# Fitting a nanobody to an SH3 domain-binding glutamic acid-rich-like protein

The target was an SH3 domain-binding glutamic acid-rich-like protein from Sedentaria: MVIKVYVSLVSGNVLMKVKQEHIRRILDVKKIPYEEIDLASPMCKEEKKFMQEKLKMAEEDLPALPPQIFKDKEHRGDYDGFFHALEAEELYSYLDIDVPKHEVEYIRKLESHRA

The starting binder was a nanobody of 120 residues: QVQLVESGGGLVQPGGSLRLSCAASGFPLSSNFMSWVRQAPGEGFEWVSSIFRSGLILDGDSAKGRFTTSRDDAKNTLYLQMSNLQPEDTGVYYCATDDSSSGSGGKESWGQGTQVTVSS

Folding the sequences together gives this model.
């Protein structure tokens, strides 16, 4: 199973770049494996079409903008959802993945110190 | 009614320092991420740094080692302490954010900008 982050690396929208960097930094720090799909790359035409169909990006008032997060082919959310999940300490359930081993071992150590 | 007002820009010599301020109104500054962004004459916007609700700071390449971002929640103000300024740091500096709570990328809010000029 693979986490995919759909991004735009050539976007002129600087706040989009900030959001993309924040997601990348958090996933890297937590050692969550992921693939980054650059929607601006001509090599990603099929991935772009997939994302647009999945997110219903037709003529709606609220266009789905990068970054967008998927687990396999299931949409997990955008940066706002990621951000709120991170703040609520629910990131792993938001991504629908298991807690990594290094955090499981840390939690075990905390629980073993409870009297 | 979100408003962001930058100040503290000016003319400095190379190697000099400035502290920029961004006063926020209409929302608690700590409720969202905040960014410093700059634009040199005739160029696009460049990300300088960001501070997130948690206090995490991410710096762009131009800021690493020279600029320090902070916020004062009591004054609802964002700061950028710049040191060892060079001519390539010349530009208009903006603070910016968006409404991450909307779930759709939000509505961006930008200040008017404050001019920083580094020249001998």
């Amino acid at each position: 199973m693979v986490i995919k982050v759909y991004v735009s690396l050539v976007s002129g929208n600087v706040l989009m770049k900030v959001k993309q960097e924040h997601i990348r930094r958090i996933l890297d720090v937590k050692k969550i494996p992921y693939e980054e799909i650059d929607l601006a790359s001509p090599m990603c035409k099929e991935e772009k079409k997939f994302m647009q169909e999945k997110l219903k990006m037709a003529e709606e008032d609220l266009p789905a903008l990068p970054p967008q997060i998927f687990k396999d082919k299931e949409h997990r959310g955008d940066y706002d959802g990621f951000f709120h999940a991170l703040e609520a300490e629910e990131l792993y359930s938001y991504l629908d993945i298991d807690v990594p081993k290094h955090e499981v071992e840390y939690i075990r150590k905390l629980e073993s110190h409870r009297a | 009614q979100v408003q962001l007002v930058e100040s503290g820009g000016g003319l400095v010599q190379p190697g000099g320092s400035l502290r920029l301020s961004c006063a926020a109104s209409g929302f608690p500054l700590s409720s969202n991420f905040m960014s410093w962004v700059r634009q040199a004459p005739g160029e696009g916007f460049e990300w300088v740094s960001s501070i997130f609700r948690s206090g995490l700071i991410l710096d762009g390449d131009s800021a690493k080692g020279r600029f320090t971002t902070s916020r004062d929640d009591a004054k609802n103000t964002l700061y950028l302490q710049m040191s060892n300024l060079q001519p390539e740091d010349t530009g208009v500096y903006y603070c910016a954010t968006d409404d991450s709570s909307s779930g759709s990328g939000g509505k961006e809010s930008w200040g008017q900008g404050t001019q920083v000029t580094v020249s001998s």

The site was mostly helical and came from two stretches of the target. One carried Val14, Leu15 and Val18 alongside Lys19, Glu21, His22 and Arg25. The other ran from Tyr79 through Asp80, Phe83 and His84 to Glu87. The nanobody, numbered sequentially here, approached with all three CDR loops and part of its framework, and its Asp98 formed a salt bridge with the target's Lys19.

Every structure and every change in binding that we will look at was computed, and none was measured in a laboratory. Each design was built on the running best and compared with it.

## CDR2 and the surface around His22

When introduced into the starting binder, F52H and L58Q together had almost no effect on predicted binding. In CDR2, Phe52 had rested against the target's Val18 and His22, and Leu58 against Glu21, His22 and Arg25. The binder shifted, bringing its new His52 onto Tyr79 and Phe83, while Gln58 hydrogen-bonded to the target's His22 and Tyr79. Polar contacts seemed to compensate for lost packing, and the starting sequence stayed in place.

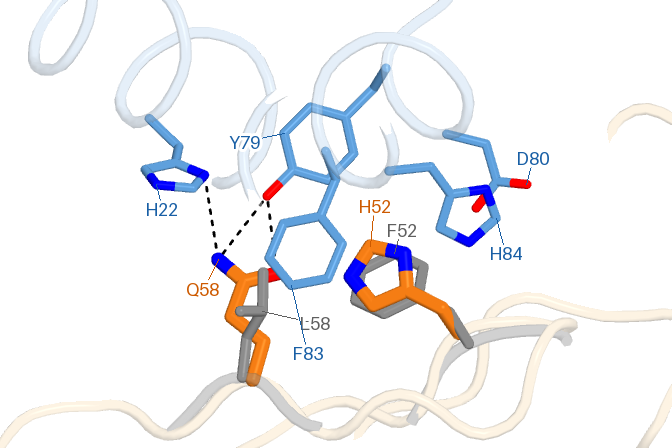
F52H and L58Q near the target's His22, Tyr79 and Phe83, with the old binder laid onto the new pose; old side chains are gray, new ones orange and target residues blue. Throughout, dashed lines are the polar contacts of just the one model drawn; the text follows the consensus of the predictions, so the two can differ.

Next to the running best, the R53P and L58F variant was predicted to bind worse. Arg53 had lain against the target's Phe83 and Glu87, but the variant could not be placed reliably. Proline might have strained CDR2, or phenylalanine might have crowded the surface at His22 and Arg25; the pair did not tell us which.

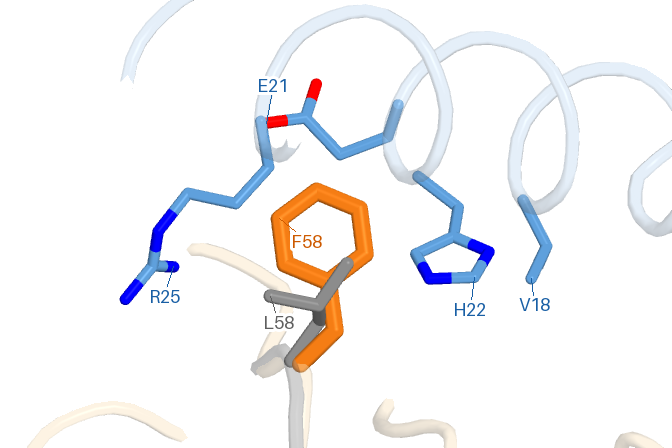
L58F, laid onto the earlier pose, beside the target's Glu21, His22 and Arg25.

The thing to know about L58I was that it strengthened the predicted interaction. Isoleucine stayed against the target's His22 and Arg25 but gave up leucine's contact with Glu21. The two side chains are the same size, so the likely explanation was shape: isoleucine branches closer to the backbone and may have sat more snugly. This design became the running best.

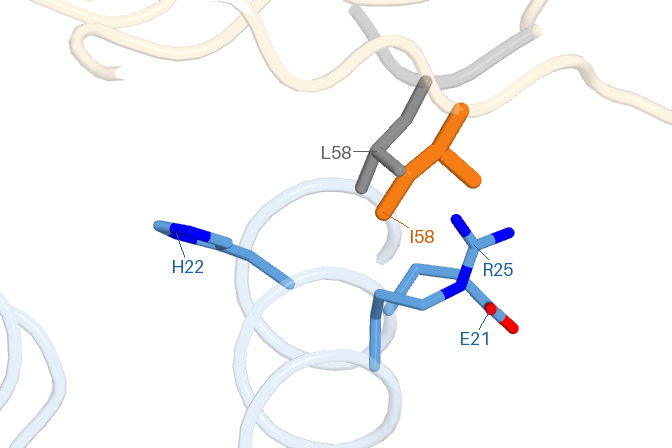
L58I beside the target's Glu21, His22 and Arg25.

## CDR3, CDR1 and the surface from Leu15 to His84

Introducing S100N and E108R into CDR3 greatly impaired predicted binding. Ser100 had only grazed the target's Lys19, Asp80, Phe83 and His84, while Glu108 had leaned on Leu15. No dependable binding arrangement emerged. Asparagine may have needed too much room, or the charge reversal may have been unwelcome on a surface bearing Lys19.

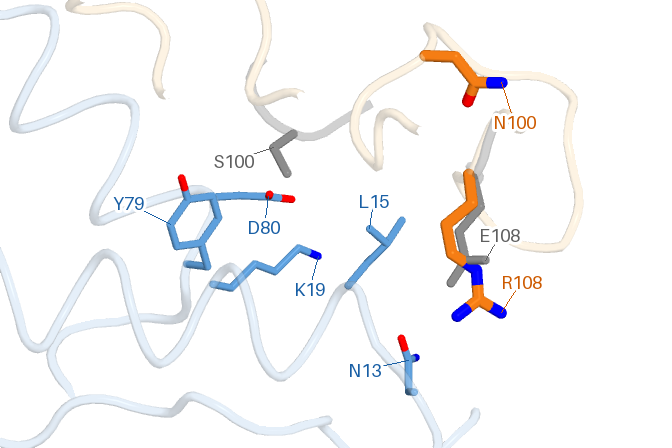
S100N and E108R, laid onto the earlier pose, near the target's Leu15, Lys19 and Asp80.

Compared with the running best, the G103N and G105S variant was expected to bind far worse, and its position on the target was uncertain. Gly103 had just brushed the target's Asp80, and Gly105 had made no consistent contact, so lost contacts explained little. Glycine allows backbone turns that other residues resist, and CDR3 may have needed that freedom at one or both positions.

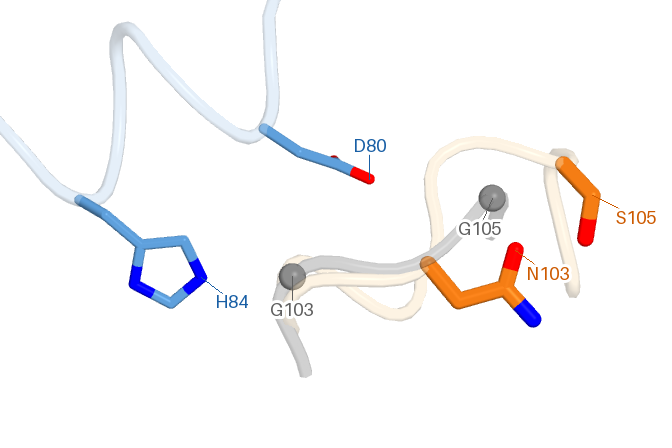
G103N and G105S, laid onto the earlier pose, near the target's Asp80 and His84.

The point about F33W with S101Y was that the pair strengthened the modelled interaction. In CDR1, Phe33 had touched the target's Val18, Lys19 and Tyr79. The larger tryptophan let go of Lys19 and spanned Leu15, Val18, Tyr79 and Phe83, joining both stretches of the site. In CDR3, Ser101 had scarcely reached His84, whereas tyrosine lay against Phe83 and hydrogen-bonded to His84 through its backbone.

The binder's Gly105 also gained a backbone hydrogen bond to Asp80, and its Trp110 reached Leu15. Broader coverage of hydrophobic surface plausibly drove the gain, and both substitutions were carried forward.

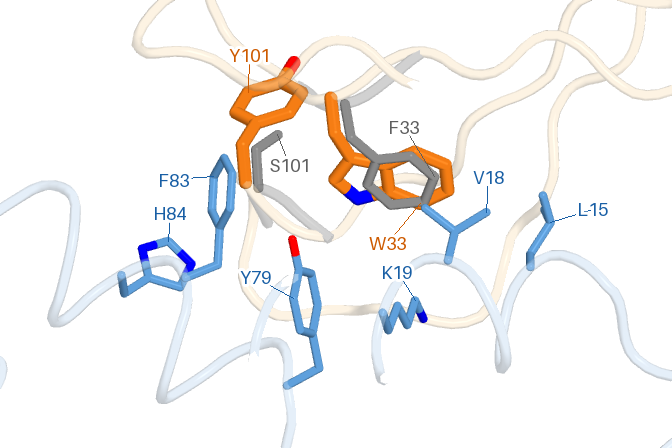
F33W and S101Y among the target's Leu15, Val18, Tyr79, Phe83 and His84.

When added to this binder, S35N and S102F impaired predicted binding. In CDR1, position 35 went from skimming the target's Val18 to pressing on Leu15, while Phe102 in CDR3 found no lasting partner where serine had grazed His84. The binder shifted and made some new contacts, but Phe52 left Val18, Arg53 lost its packing against Glu87, and Ile58 left Arg25. The added bulk may have displaced a better fit.

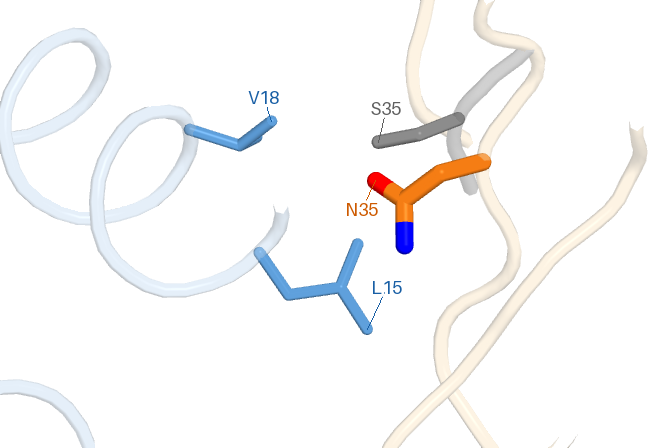
S35N beside the target's Leu15 and Val18.

## The aromatic side chains and their neighbours

Next to the running best, the W33F and F52L variant was computed to bind worse. Phenylalanine at 33 touched the target's Lys19, His22 and Tyr79 but missed Leu15, Val18 and Phe83. Leucine at 52 traded Val18 and His22 for Phe83. As the binder moved, its Tyr101 lost Phe83 and its Gly105 lost the bond to Asp80. Neither smaller side chain covered Val18, which probably contributed.

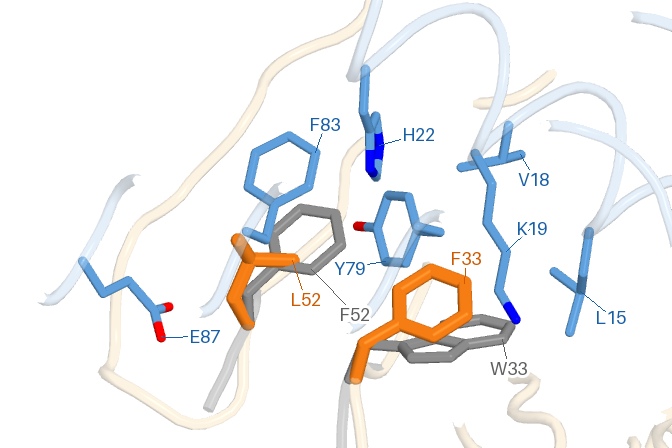
W33F and F52L, with the old binder laid onto the new pose, near the target's Val18, His22, Tyr79 and Phe83.

What mattered about Y101Q was that it weakened the predicted interaction. Glutamine kept both the contact with the target's Phe83 and the backbone hydrogen bond to His84, but the binder's Trp33 lost touch with Phe83. Because this substitution came alone, it suggested that the tyrosine side chain itself was useful, perhaps as a broad, flat partner that helped enclose Phe83.

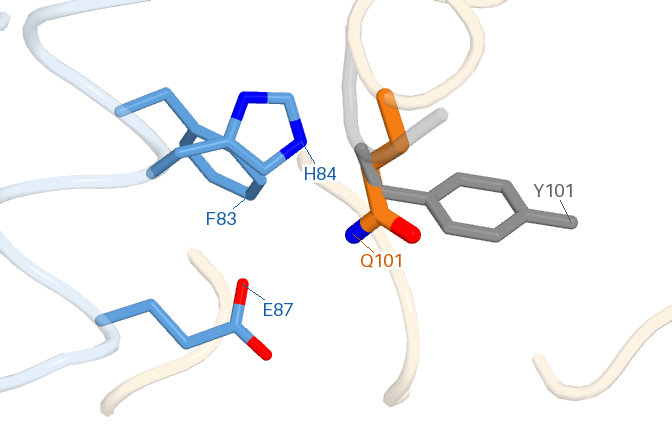
Y101Q beside the target's Phe83, His84 and Glu87.

Introducing F52W left predicted binding about the same. Tryptophan retained phenylalanine's contacts with the target's Val18 and His22, reached Phe83, and added hydrogen bonds to His22 and Tyr79. Meanwhile, the binder's Ser100 lost a contact with Tyr79. The position evidently had room for a larger ring, but the extra contacts brought no clear gain, and Phe52 stayed.

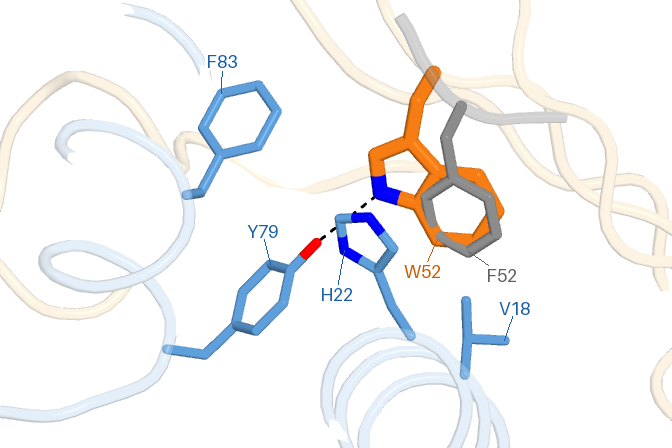
F52W among the target's Val18, His22, Tyr79 and Phe83.

Against the running best, the T97I variant was predicted to bind far worse and could not be positioned with confidence. Thr97, at the base of CDR3, had hardly touched the target's Leu15, so the contacts did not explain the loss. Its hydroxyl group or smaller size may have helped to set the shape of the loop.

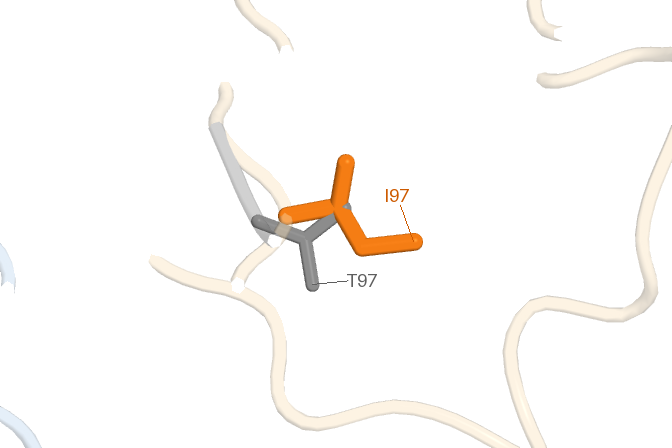
T97I, laid onto the earlier pose, with no target residue close enough to be drawn.

## The edge at Phe83 and Glu87

The thing to know about R53V with S104D was that the pair strengthened the predicted interaction. In the running best, Arg53 had packed against the target's Glu87 and formed a salt bridge with it. Valine gave up that bridge but touched both Phe83 and Glu87. In CDR3, Asp104 remained at the fringe of Asp80, as serine had.

A compact hydrophobic group may have suited this edge better than a long, flexible charge, although the contribution of Asp104 could not be separated out. Both substitutions entered the running best.

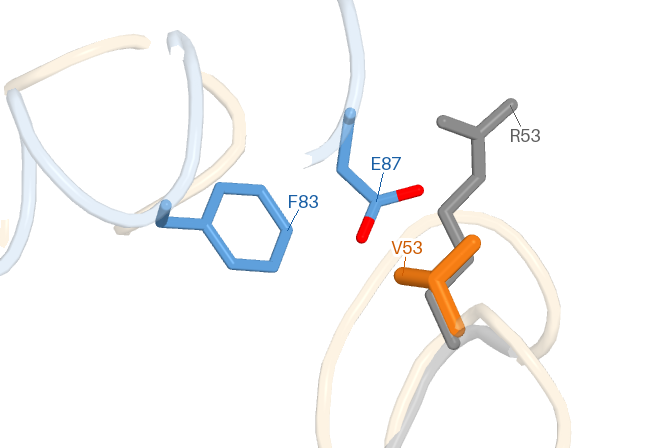
R53V beside the target's Phe83 and Glu87.

When introduced into this binder, W33F and I58N greatly impaired predicted binding. Phe33 touched only the target's Lys19 and Tyr79, losing tryptophan's reach to Leu15, Val18 and Phe83. Asn58 left His22 and Arg25 to hydrogen-bond with Tyr79 and lie against Phe83. The binder sat in a different orientation altogether, suggesting that one or both of the original side chains had helped to locate it.

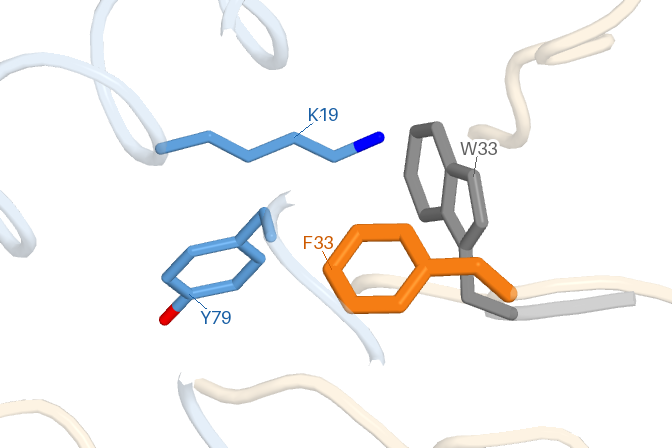
W33F, with the old binder laid onto the new pose, beside the target's Lys19 and Tyr79.

Next to the running best, the S31T and N32Y variant was expected to bind worse. Both CDR1 positions had been on the margin of the target's Phe83. Threonine stayed there, and tyrosine made no stable contact. The binder's Tyr101 now packed against His84 but lost its backbone hydrogen bond to it, so the cost may have been an indirect disturbance of CDR3.

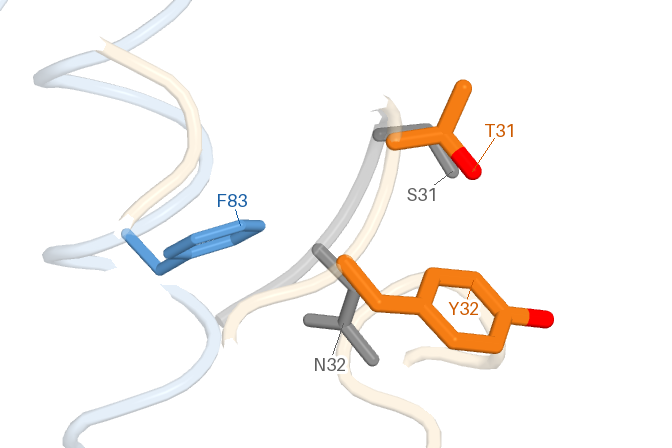
S31T and N32Y near the target's Phe83.

The point about V53F with Y101K was that the pair greatly weakened the modelled interaction. Phe53 kept valine's contacts with the target's Phe83 and Glu87 and extended to Leu86. Lys101, however, lost tyrosine's packing on Phe83 and its backbone bond to His84, and the binder's Ser100 lost a hydrogen bond to Asp80. A loosened CDR3 would fit the earlier glutamine result, though Phe53 may have shared the blame.

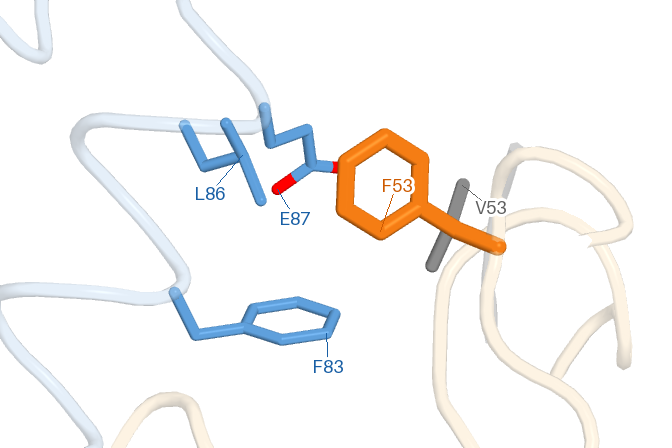
V53F beside the target's Phe83, Leu86 and Glu87.

## The centre around Val18 and Tyr79

Introducing S50R and S100T severely impaired predicted binding and left no trustworthy placement. Ser50 in CDR2 had sat just within reach of the target's Val18, an awkward spot for a long, charged arginine. Ser100 had by now been hydrogen-bonding to Asp80, touching Phe83 and bonding through its backbone to His84, so even threonine's extra methyl group might have interfered. Either substitution could have been responsible.

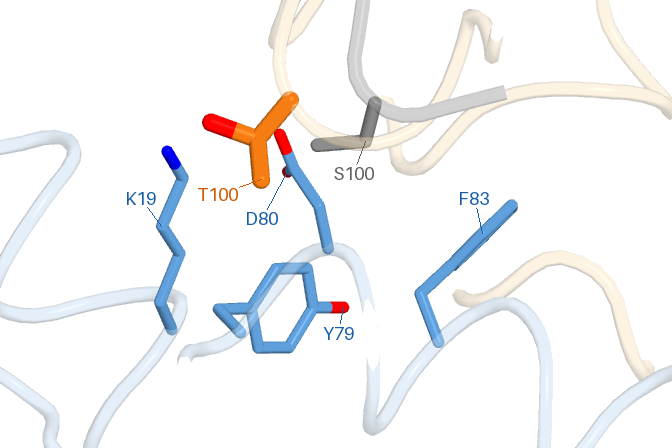
S100T, laid onto the earlier pose, among the target's Lys19, Tyr79, Asp80 and Phe83.

Compared with the running best, the F52S variant was computed to bind far worse, with no reliable position on the target. Serine removed the ring that had covered the target's Val18 and His22, probably leaving a gap. Tryptophan had been tolerated here, as had histidine alongside Gln58, while the design containing leucine had lost ground. Together these results pointed to a preference for an aromatic ring.

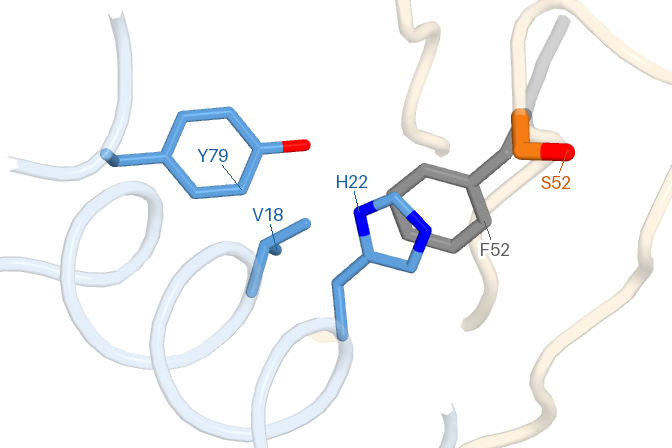
F52S, laid onto the earlier pose, beside the target's Val18, His22 and Tyr79.

What mattered about W33I with S50F was that the pair greatly weakened the predicted interaction, and the binding arrangement became uncertain. Isoleucine was unlikely to match tryptophan's span across the target's Leu15, Val18, Tyr79 and Phe83. Phenylalanine, meanwhile, put a large ring where a small serine had bordered Val18. A gap, a clash or both could account for the result.

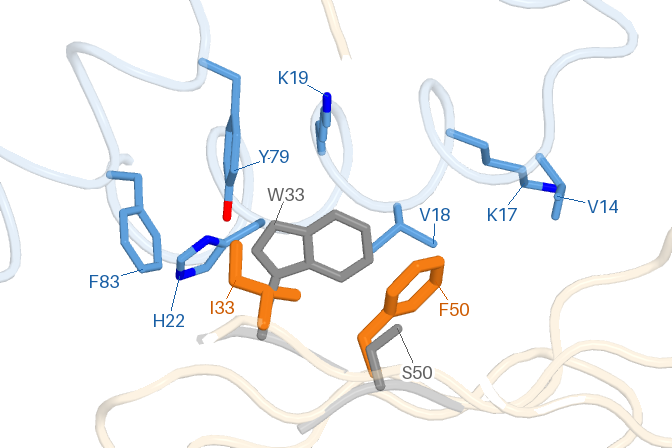
W33I and S50F, laid onto the earlier pose, near the target's Val18, His22, Tyr79 and Phe83.

## The whole interface

The best design overall carried F33W, R53V, L58I, S101Y and S104D. It was predicted to bind far better than the starting nanobody, with moderate confidence in the modelled interface.

Its sequence was: QVQLVESGGGLVQPGGSLRLSCAASGFPLSSNWMSWVRQAPGEGFEWVSSIFVSGLIIDGDSAKGRFTTSRDDAKNTLYLQMSNLQPEDTGVYYCATDDSYSGDGGKESWGQGTQVTVSS

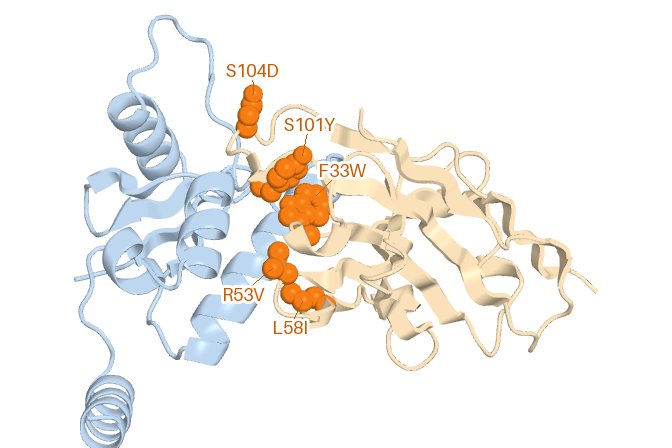
The final complex, with the target pale blue, the binder pale orange and the side chains that differ from the start shown as orange spheres.

So what did this target want from a binder? The predictions favored broad hydrophobic coverage joining the two stretches of its site. That meant tryptophan at binder position 33 across Leu15, Val18, Tyr79 and Phe83, an aromatic ring at 52 over Val18 and His22, and tyrosine at 101 against Phe83. At the edges, they favored isoleucine at 58 against His22 and Arg25, and valine at 53 against Phe83 and Glu87. Trp33 and Val53 were only ever varied alongside other substitutions, so their individual value was less certain.

Around that core, the favored design kept the framework's Val37, Phe45, Trp47 and Trp110 over the target's surface from Val14 to Glu21. Its CDR3 supplied the polar contacts: Asp98 paired with Lys19, Ser100 and the Gly105 backbone bonded to Asp80, and the backbone at 100, 101 and 103 bonded to His84.

The predictions argued against removing the rings at 33, 52 and 101, and against isoleucine in place of Thr97. More tentatively, because those substitutions came in pairs, they argued against enlarging Ser50 or Ser100, replacing the CDR3 glycines, or adding bulky rings at 32 and 102, where they found no partner.